Client: The target is a TfoX C-terminal domain-containing protein from Gammaproteobacteria.

Its sequence: MSNDLLLLKNLGKTSVLWLHAVGIRTVDELRNRGSAGAYMAVCARGFRTSKVLLYALEGALLNIHWNELTPQHKQALLAQARALAQEHEIAHKLR

The starting minibinder: MSERARRLLQIVDDFGEPLAPARRILLGSPEAVDELYEAFRAAGPNDPEEDERVIEEFIARKLGQ

In silico complex, binder last:
């Protein structure tokens, strides 16, 4: 059983390089961070991303192609990412 | 509008503004809808950067003639 990110559906060299840049090197680490957490970390680094990366990460963890996510699932993921972004912003302001 | 067109427009919209020209092309041409659909089928399983490239190449073909 491989913990190699490149073996996951939806992920390629660019996506994996971005994950490495934010400290996510294995499938277990991606699973622990979650799709929304990983997505927000990559976005915070300033890489040119789209919400498709968020869908790709979720699909990778579910072993489905990102375009097979339902619209409702995609909306829930976006809500998760927004909530994480707001929590980070609030924590930053309170420091 | 066909179901195929609806699905492709959602994919293009998921990638956002850089691929907006594809939205206009798909809305204006049933033949272009079939063309992009077949391009995705021929490409097979993809990641986000490869899917984006398929759409970018489609835009270039349609606008470049």
């Amino acid at each position: 059983m491989s913990n190699d990110l490149l073996l996951l559906k939806n992920l390629g060299k660019t996506s994996v390089l971005w994950l490495h840049a934010v400290g996510i090197r294995t499938v277990d680490e991606l699973r622990n961070r979650g799709s929304a957490g990983a997505y927000m970390a990559v976005c915070a680094r300033g890489f040119r991303t789209s919400k498709v990366l968020l869908y790709a990460l979720e699909g990778a963890l579910l072993n489905i192609h990102w375009n097979e996510l339902t619209p409702q699932h995609k909306q829930a993921l976006l809500a998760q990412a927004r909530a994480l972004a707001q929590e980070h912003e609030i924590a930053h302001k309170l420091r | 509008m066909s179901e195929r067109a609806r699905r492709l427009l959602q994919i293009v919209d998921d990638f956002g503004e850089p691929l907006a020209p594809a939205r206009r092309i798909l809305l204006g041409s049933p033949e272009a809808v079939d063309e992009l659909y077949e391009a995705f089928r021929a490409a097979g399983p993809n990641d986000p950067e490869e899917d984006e490239r398929v759409i970018e190449e489609f835009i270039a073909r349609k606008l470049g003639q």

Consultant: All structures and binding effects here are computed predictions, not laboratory measurements.

Client: What happens with R7Y in the binder's helix 1 and D47I in a loop?

Consultant: Predicted affinity rises sharply, and this candidate becomes the current lead. The starting design has no reliable bound model, whereas now binder I47 rests against target N10 and binder Y7 grazes target N67. Trading a charged aspartate for a nonpolar side chain may help the loop settle, but the effects of the two edits can't be separated.

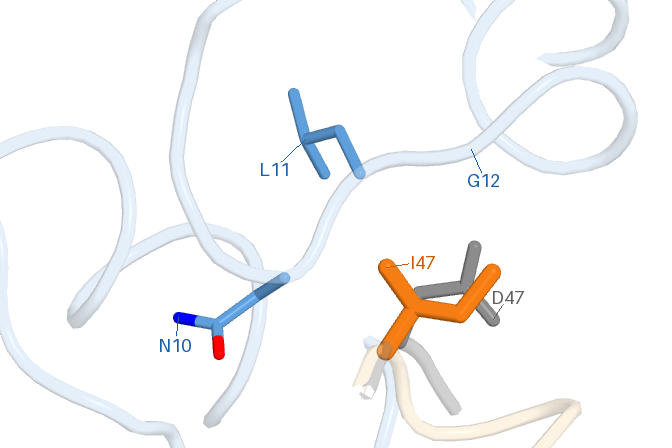
Binder edit D47I beside target N10, L11 and G12, with the old side chain gray, the new one orange and target residues blue. Here and below, any dashes link polar atoms that lie close in one sampled model; a bond that most other predictions lack is treated as absent in the text.

Client: On that background, how about I11W in helix 1 and E49H in helix 4?

Consultant: The candidate ranks far lower. In the current lead, binder I11 sits against target W66 and N67, while binder E49 just reaches target T14. After the edits, no dependable pose emerges. Tryptophan may be too bulky for the isoleucine's space, though losing the negative charge at 49 could also matter.

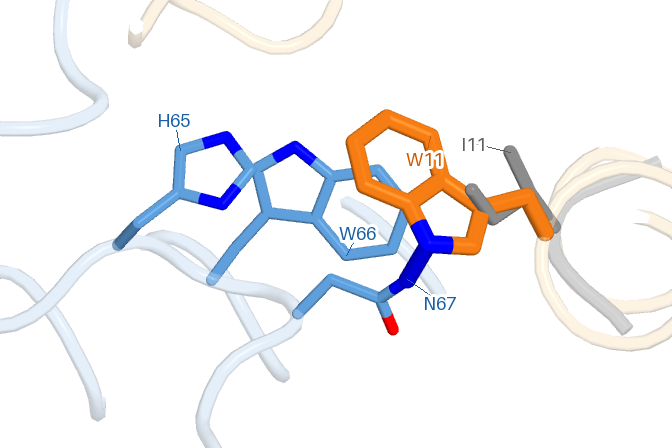
Binder edit I11W with target H65, W66 and N67.

Client: And D14I, in helix 1, with E49Q?

Consultant: Predicted affinity falls steeply. Binder D14 lies against target Y55 and forms a salt bridge with target K74, which isoleucine cannot do. Glutamine removes another negative charge, near target T14. Either loss might explain why the binder can no longer be placed with confidence.

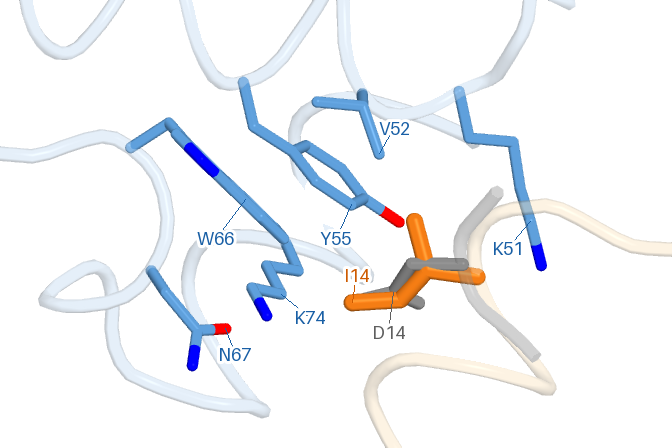
Binder edit D14I, laid onto the current lead's pose, near target Y55, W66 and K74.

Client: What about editing two helix 1 neighbours, D14W and F15I?

Consultant: That pair ranks far below the current lead. Binder F15 normally nestles against target V52 and W66, a hydrophobic surface suited to an aromatic ring. The candidate gives up both that ring and the charge that pairs with target K74, and its binding mode becomes uncertain.

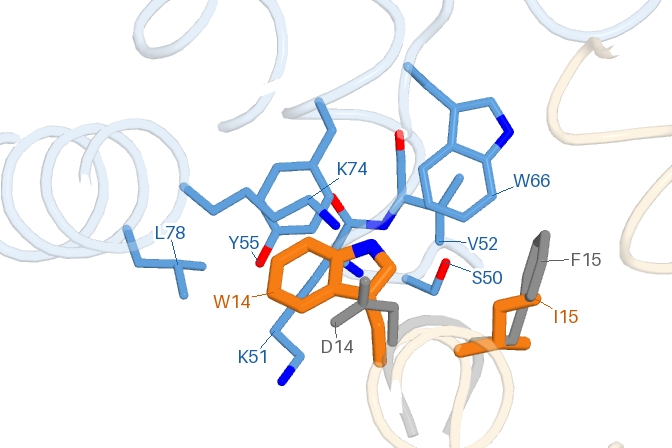
Binder edits D14W and F15I, overlaid on the current lead's pose, with target V52, Y55, W66 and K74.

Client: How do I47E in the loop and P48M in helix 4 fare?

Consultant: They rank higher, and both enter the current lead. Binder residue 47 shifts its contact from target N10 to L11 and G12. Binder P48 touched target N10, V52, A56 and W66; methionine lies against V52, L53 and A56 and makes a backbone-to-backbone hydrogen bond with N10. Unlike proline, it has a backbone NH to donate, which plausibly helps. Hydrogen bonds also appear from binder Y7 to target N67, and from binder E49 to the side chain and backbone of target S15.

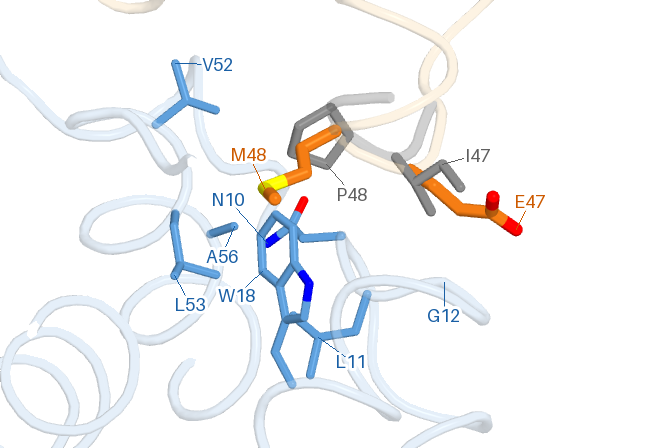
Binder edits P48M and I47E with target N10, L11, G12, V52, L53 and A56.

Client: Suppose we combine M48I with E17Q, in the loop after helix 1?

Consultant: Predicted affinity falls. Binder E17 had a faint contact with target R48, which glutamine doesn't maintain. Binder I48 keeps the backbone bond and methionine's hydrophobic partners, even adding packing against target N10 and W66, so the contacts offer no clear explanation. Isoleucine's branched shape or the lost charge at 17 could be responsible.

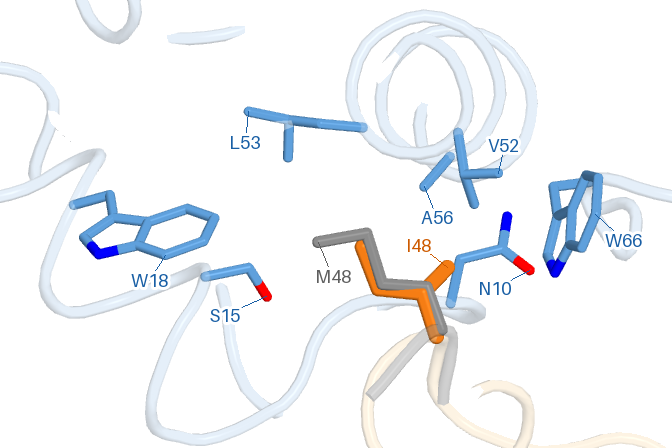
Binder edit M48I among target N10, V52, L53, A56 and W66.

Client: What do F15S and the helix 4 edit D51L do?

Consultant: They send the candidate far down the ranking, with no trustworthy pose. Serine is small and polar, a poor substitute for the ring against target V52 and W66. Binder D51 hydrogen-bonds to target H65 and W66, which a leucine side chain cannot. Both edits thus probably weaken the hold around W66.

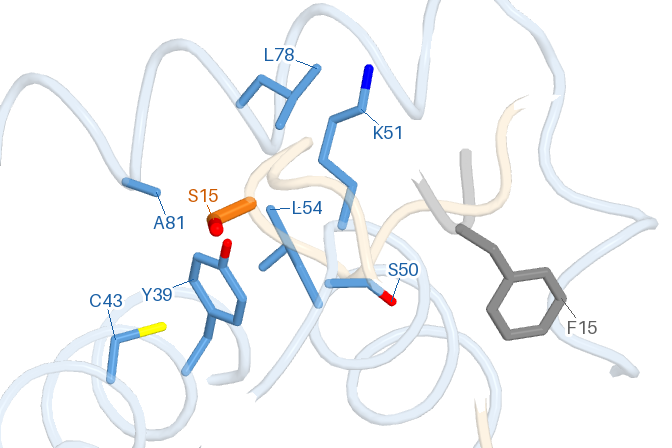
Binder edit F15S, laid onto the current lead's pose, with target residues including S50, K51 and L54.

Client: And Q10E with D14M, both in helix 1?

Consultant: There is a large fall in predicted affinity. Binder Q10 only skims target K74, while binder D14 makes the salt bridge. These edits move the negative charge about one helical turn away, and the complex is no longer modelled reliably. An acid at 10 apparently can't stand in for the one at 14.

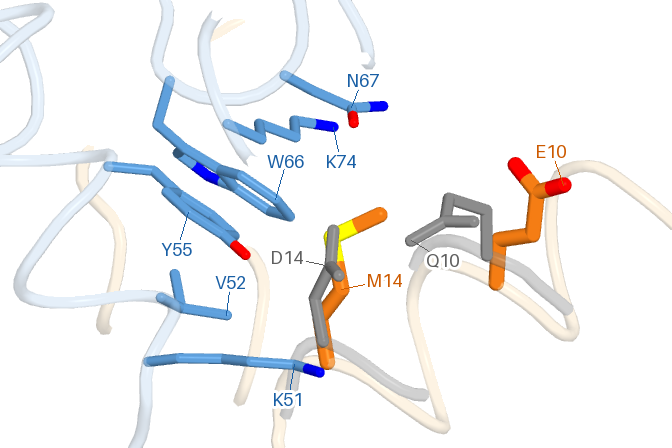
Binder edits D14M and Q10E near target Y55, N67 and K74.

Client: How about the loop edit P18Y together with M48L?

Consultant: This one ranks lower. Binder P18 rests on target R48, which the tyrosine hardly reaches. Binder L48 preserves the backbone bond to target N10 and the contacts with V52, L53 and A56, and binder D14 gains a contact with target W66. The cost may come from the looser loop contact or from a subtler difference between leucine and methionine.

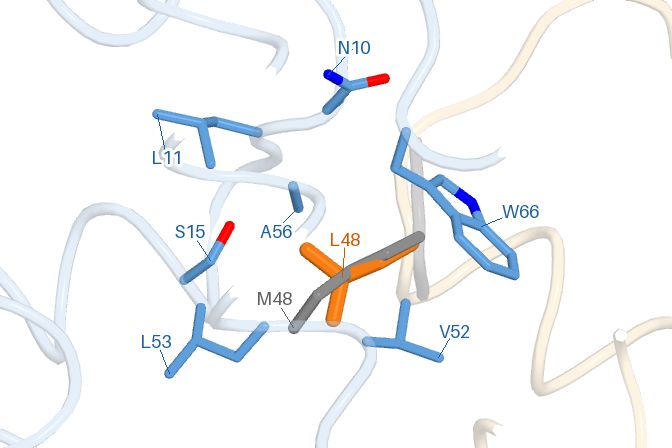
Binder edit M48L with target N10, V52, L53 and A56.

Client: What about Y7R, with G64A near the end of helix 4?

Consultant: Predicted affinity rises, making this the current lead. Restoring the original arginine gives up the hydrogen bond to target N67, and neither edited position now touches the target consistently; residue 64 didn't before, either. Elsewhere, binder E49 gains hydrogen bonds to the backbone of target G12 and T14. Alanine favors a helix more than glycine does and might steady helix 4, but contacts at the edited sites don't explain the gain.

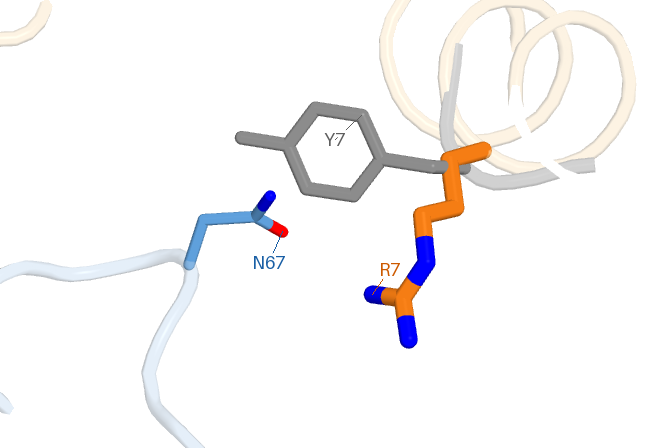
Binder edit Y7R beside target N67.

Client: From there, what do M48D and D51Q give?

Consultant: A much lower rank, and no convincing bound structure. In the current lead, binder M48 fits against target W18, V52, L53 and A56, a nonpolar patch where burying aspartate should be costly. Glutamine at 51 can still hydrogen-bond, but it is longer than aspartate and neutral, so it may not suit target H65 and W66.

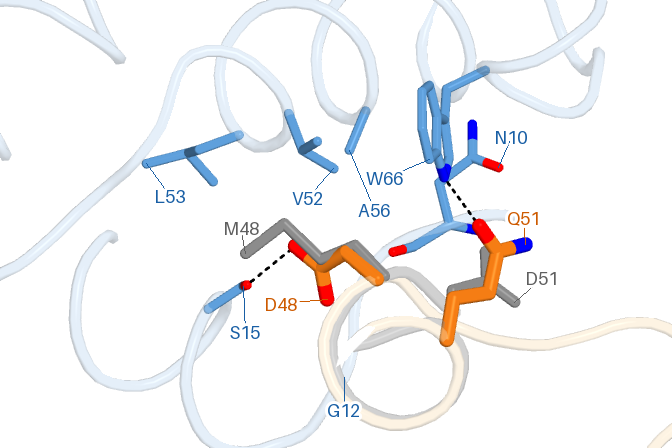
Binder edits M48D and D51Q with target N10, V52, L53, A56 and W66.

Client: And if D14L is paired with M48S?

Consultant: Predicted affinity falls a long way, and the binder's placement becomes unclear. Leucine can't pair with the charge of target K74, and serine is probably too short and polar to cover the patch that methionine fills. The damage could come from either site or both.

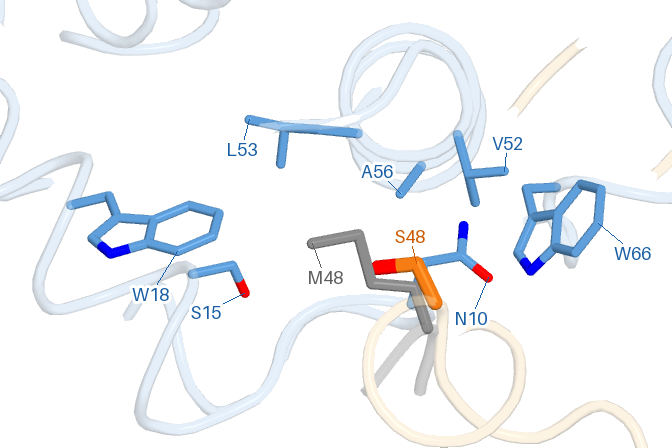
Binder edit M48S facing target W18, V52, L53 and A56.

Client: What happens with E47S and M48P?

Consultant: The candidate ranks far lower, though it still has a modelled pose. Binder S47 only brushes target N10 and G12, where glutamate sat snugly. Proline touches target N10, V52, A56 and W66, but loses W18, L53 and the backbone bond to N10. Binder E49 also loses its bonds to the backbone of target G12 and T14, suggesting that these adjacent binder residues work as a unit.

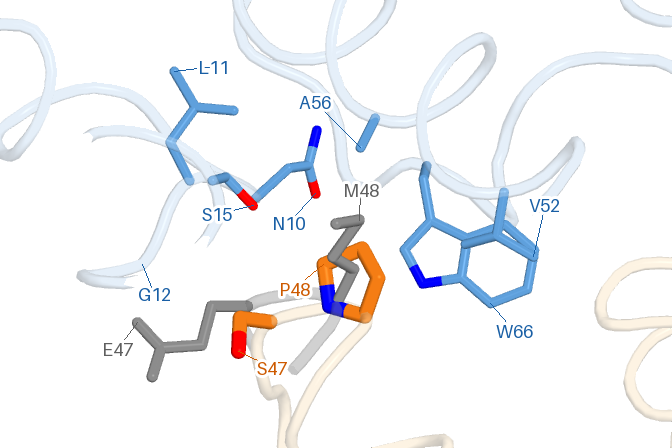
Binder edits M48P and E47S with target N10, G12, V52, A56 and W66.

Client: How does F15L with D51N compare?

Consultant: Predicted affinity is far lower here, and no pose is well supported. Leucine stays hydrophobic but lacks the ring that met target V52 and W66. Asparagine keeps roughly the shape of the aspartate that bonded to target H65 and W66, without its charge. At least one of these positions seems intolerant of even a mild change.

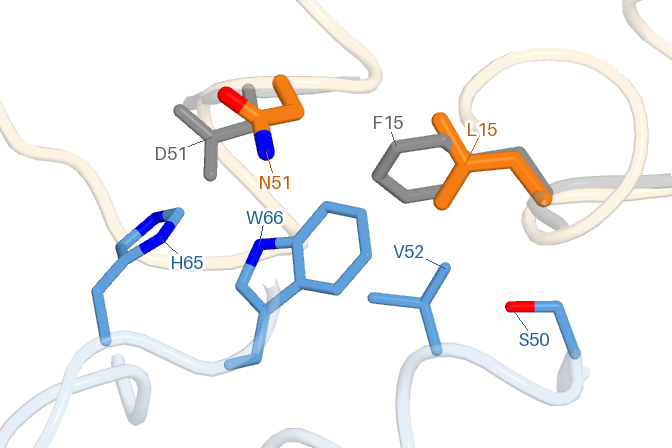
Binder edits F15L and D51N, overlaid on the current lead's pose, with target V52, H65 and W66.

Client: What about E49Q and D51L, both in helix 4?

Consultant: Together they rank far below the current lead. Binder E49 hydrogen-bonds to the backbone of target G12, T14 and S15, and to the S15 side chain. This is the start of a target helix, where exposed NH groups typically welcome a carboxylate. With that charge removed, along with the group that bonds to target H65 and W66, the prediction finds no secure placement.

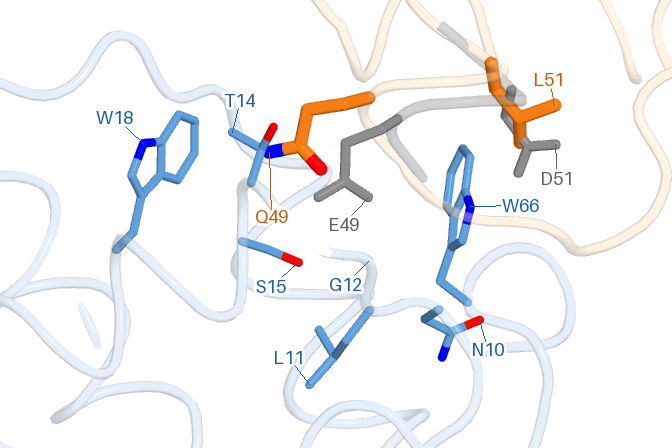
Binder edits E49Q and D51L with target G12, T14, S15 and W66.

Client: And the loop edit N46D alongside M48F?

Consultant: Predicted affinity falls heavily. Binder N46 has a backbone hydrogen bond with target H65; aspartate loses it and merely grazes target N10. Phenylalanine keeps the bond to N10 and most of methionine's partners, but exchanges target W18 for S15. Binder E47 also lets go of target N10, and binder E49 of target G12. The rigid ring or the added charge may be displacing this stretch.

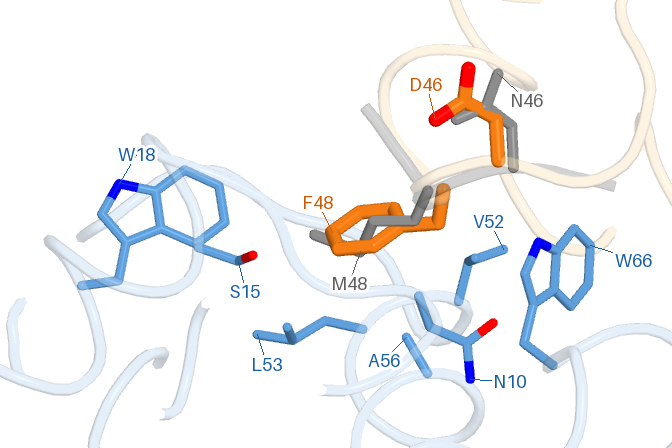
Binder edits M48F and N46D with target N10, S15, W18, V52 and L53.

Client: Where does a candidate with E47D and M48H land?

Consultant: Much lower in the ranking. Binder D47 retains contact with target N10 and G12 and adds L11. Histidine holds the backbone bond to N10 and touches target V52 and A56, but no longer W18 or L53. Poorer hydrophobic coverage is a plausible cause, although the shorter acid at 47 may contribute.

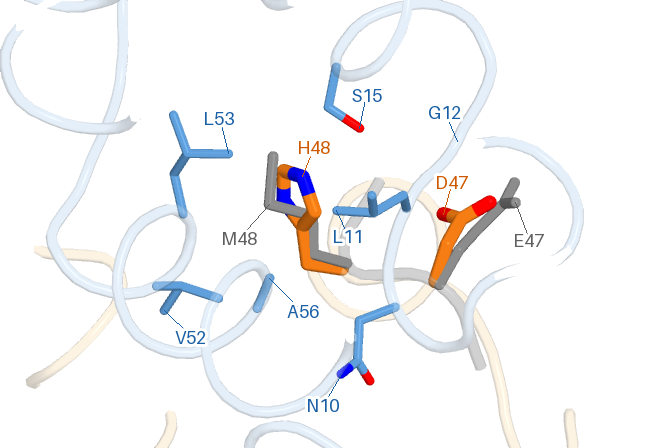
Binder edits M48H and E47D with target N10, L11, G12, V52, L53 and A56.

Client: What do F15H and E49Q do?

Consultant: Predicted affinity falls sharply, leaving no credible pose. Histidine offers a ring, but a smaller, more polar one than phenylalanine presents to target V52 and W66. Glutamine probably weakens the hydrogen bonds around target G12, T14 and S15. Their separate costs are unknown.

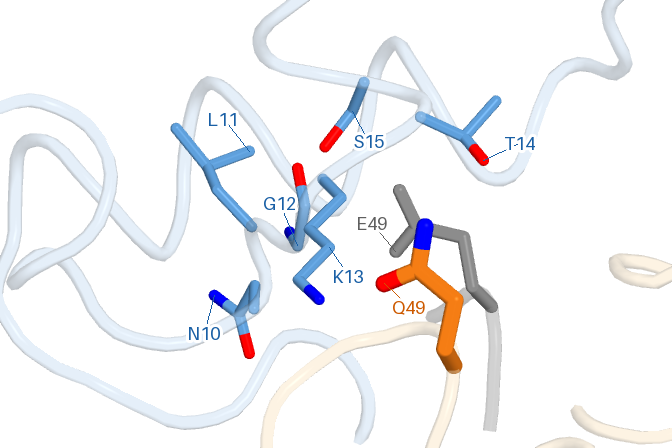
Binder edit E49Q beside target G12, T14 and S15.

Client: Which design ranks highest overall?

Consultant: The current lead, reached through Y7R and G64A, whose predicted affinity is far above the starting design's. Its net edits are D47E, P48M and G64A, since position 7 returns to arginine, and its interface is modelled with confidence.

Its sequence: MSERARRLLQIVDDFGEPLAPARRILLGSPEAVDELYEAFRAAGPNEMEEDERVIEEFIARKLAQ

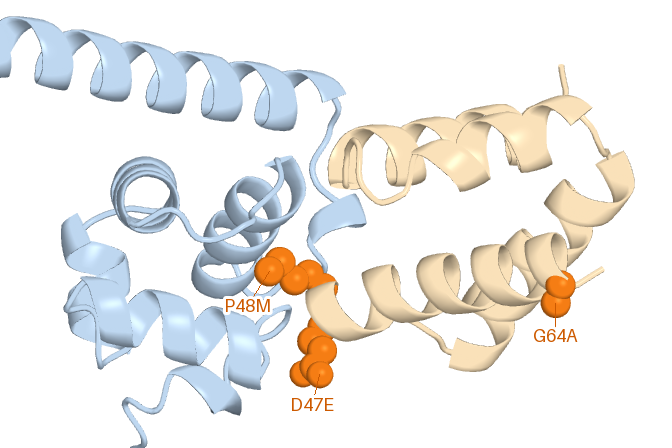
The whole final complex, with the target pale blue, the binder pale orange and side chains that differ from the start as orange spheres.

Client: So what does this target want from a binder?

Consultant: The predictions favor two cooperating regions, though the edits all come in pairs, so each position's preference is an inference. One region is helix 4 and the loop before it. Binder P45 and N46 meet target H65, and binder E47 lies on target N10 and G12. Position 48 does best with methionine, a flexible hydrophobic side chain for target W18, V52, L53 and A56, on a backbone able to bond with N10. Glutamate is favored at 49 for target G12, T14 and S15, and aspartate at 51 for target H65 and W66.

The other region is helix 1, with isoleucine at 11 against target W66 and N67, aspartate at 14 pairing with target K74, and phenylalanine at 15 on target V52 and W66. The predictions argue against neutralizing the acids at binder positions 14, 49 and 51, putting a bulky ring at 11, or making 15 smaller or more polar. At 48, candidates with proline, polar or aromatic residues rank far lower, and even those with leucine or isoleucine trail the one with methionine.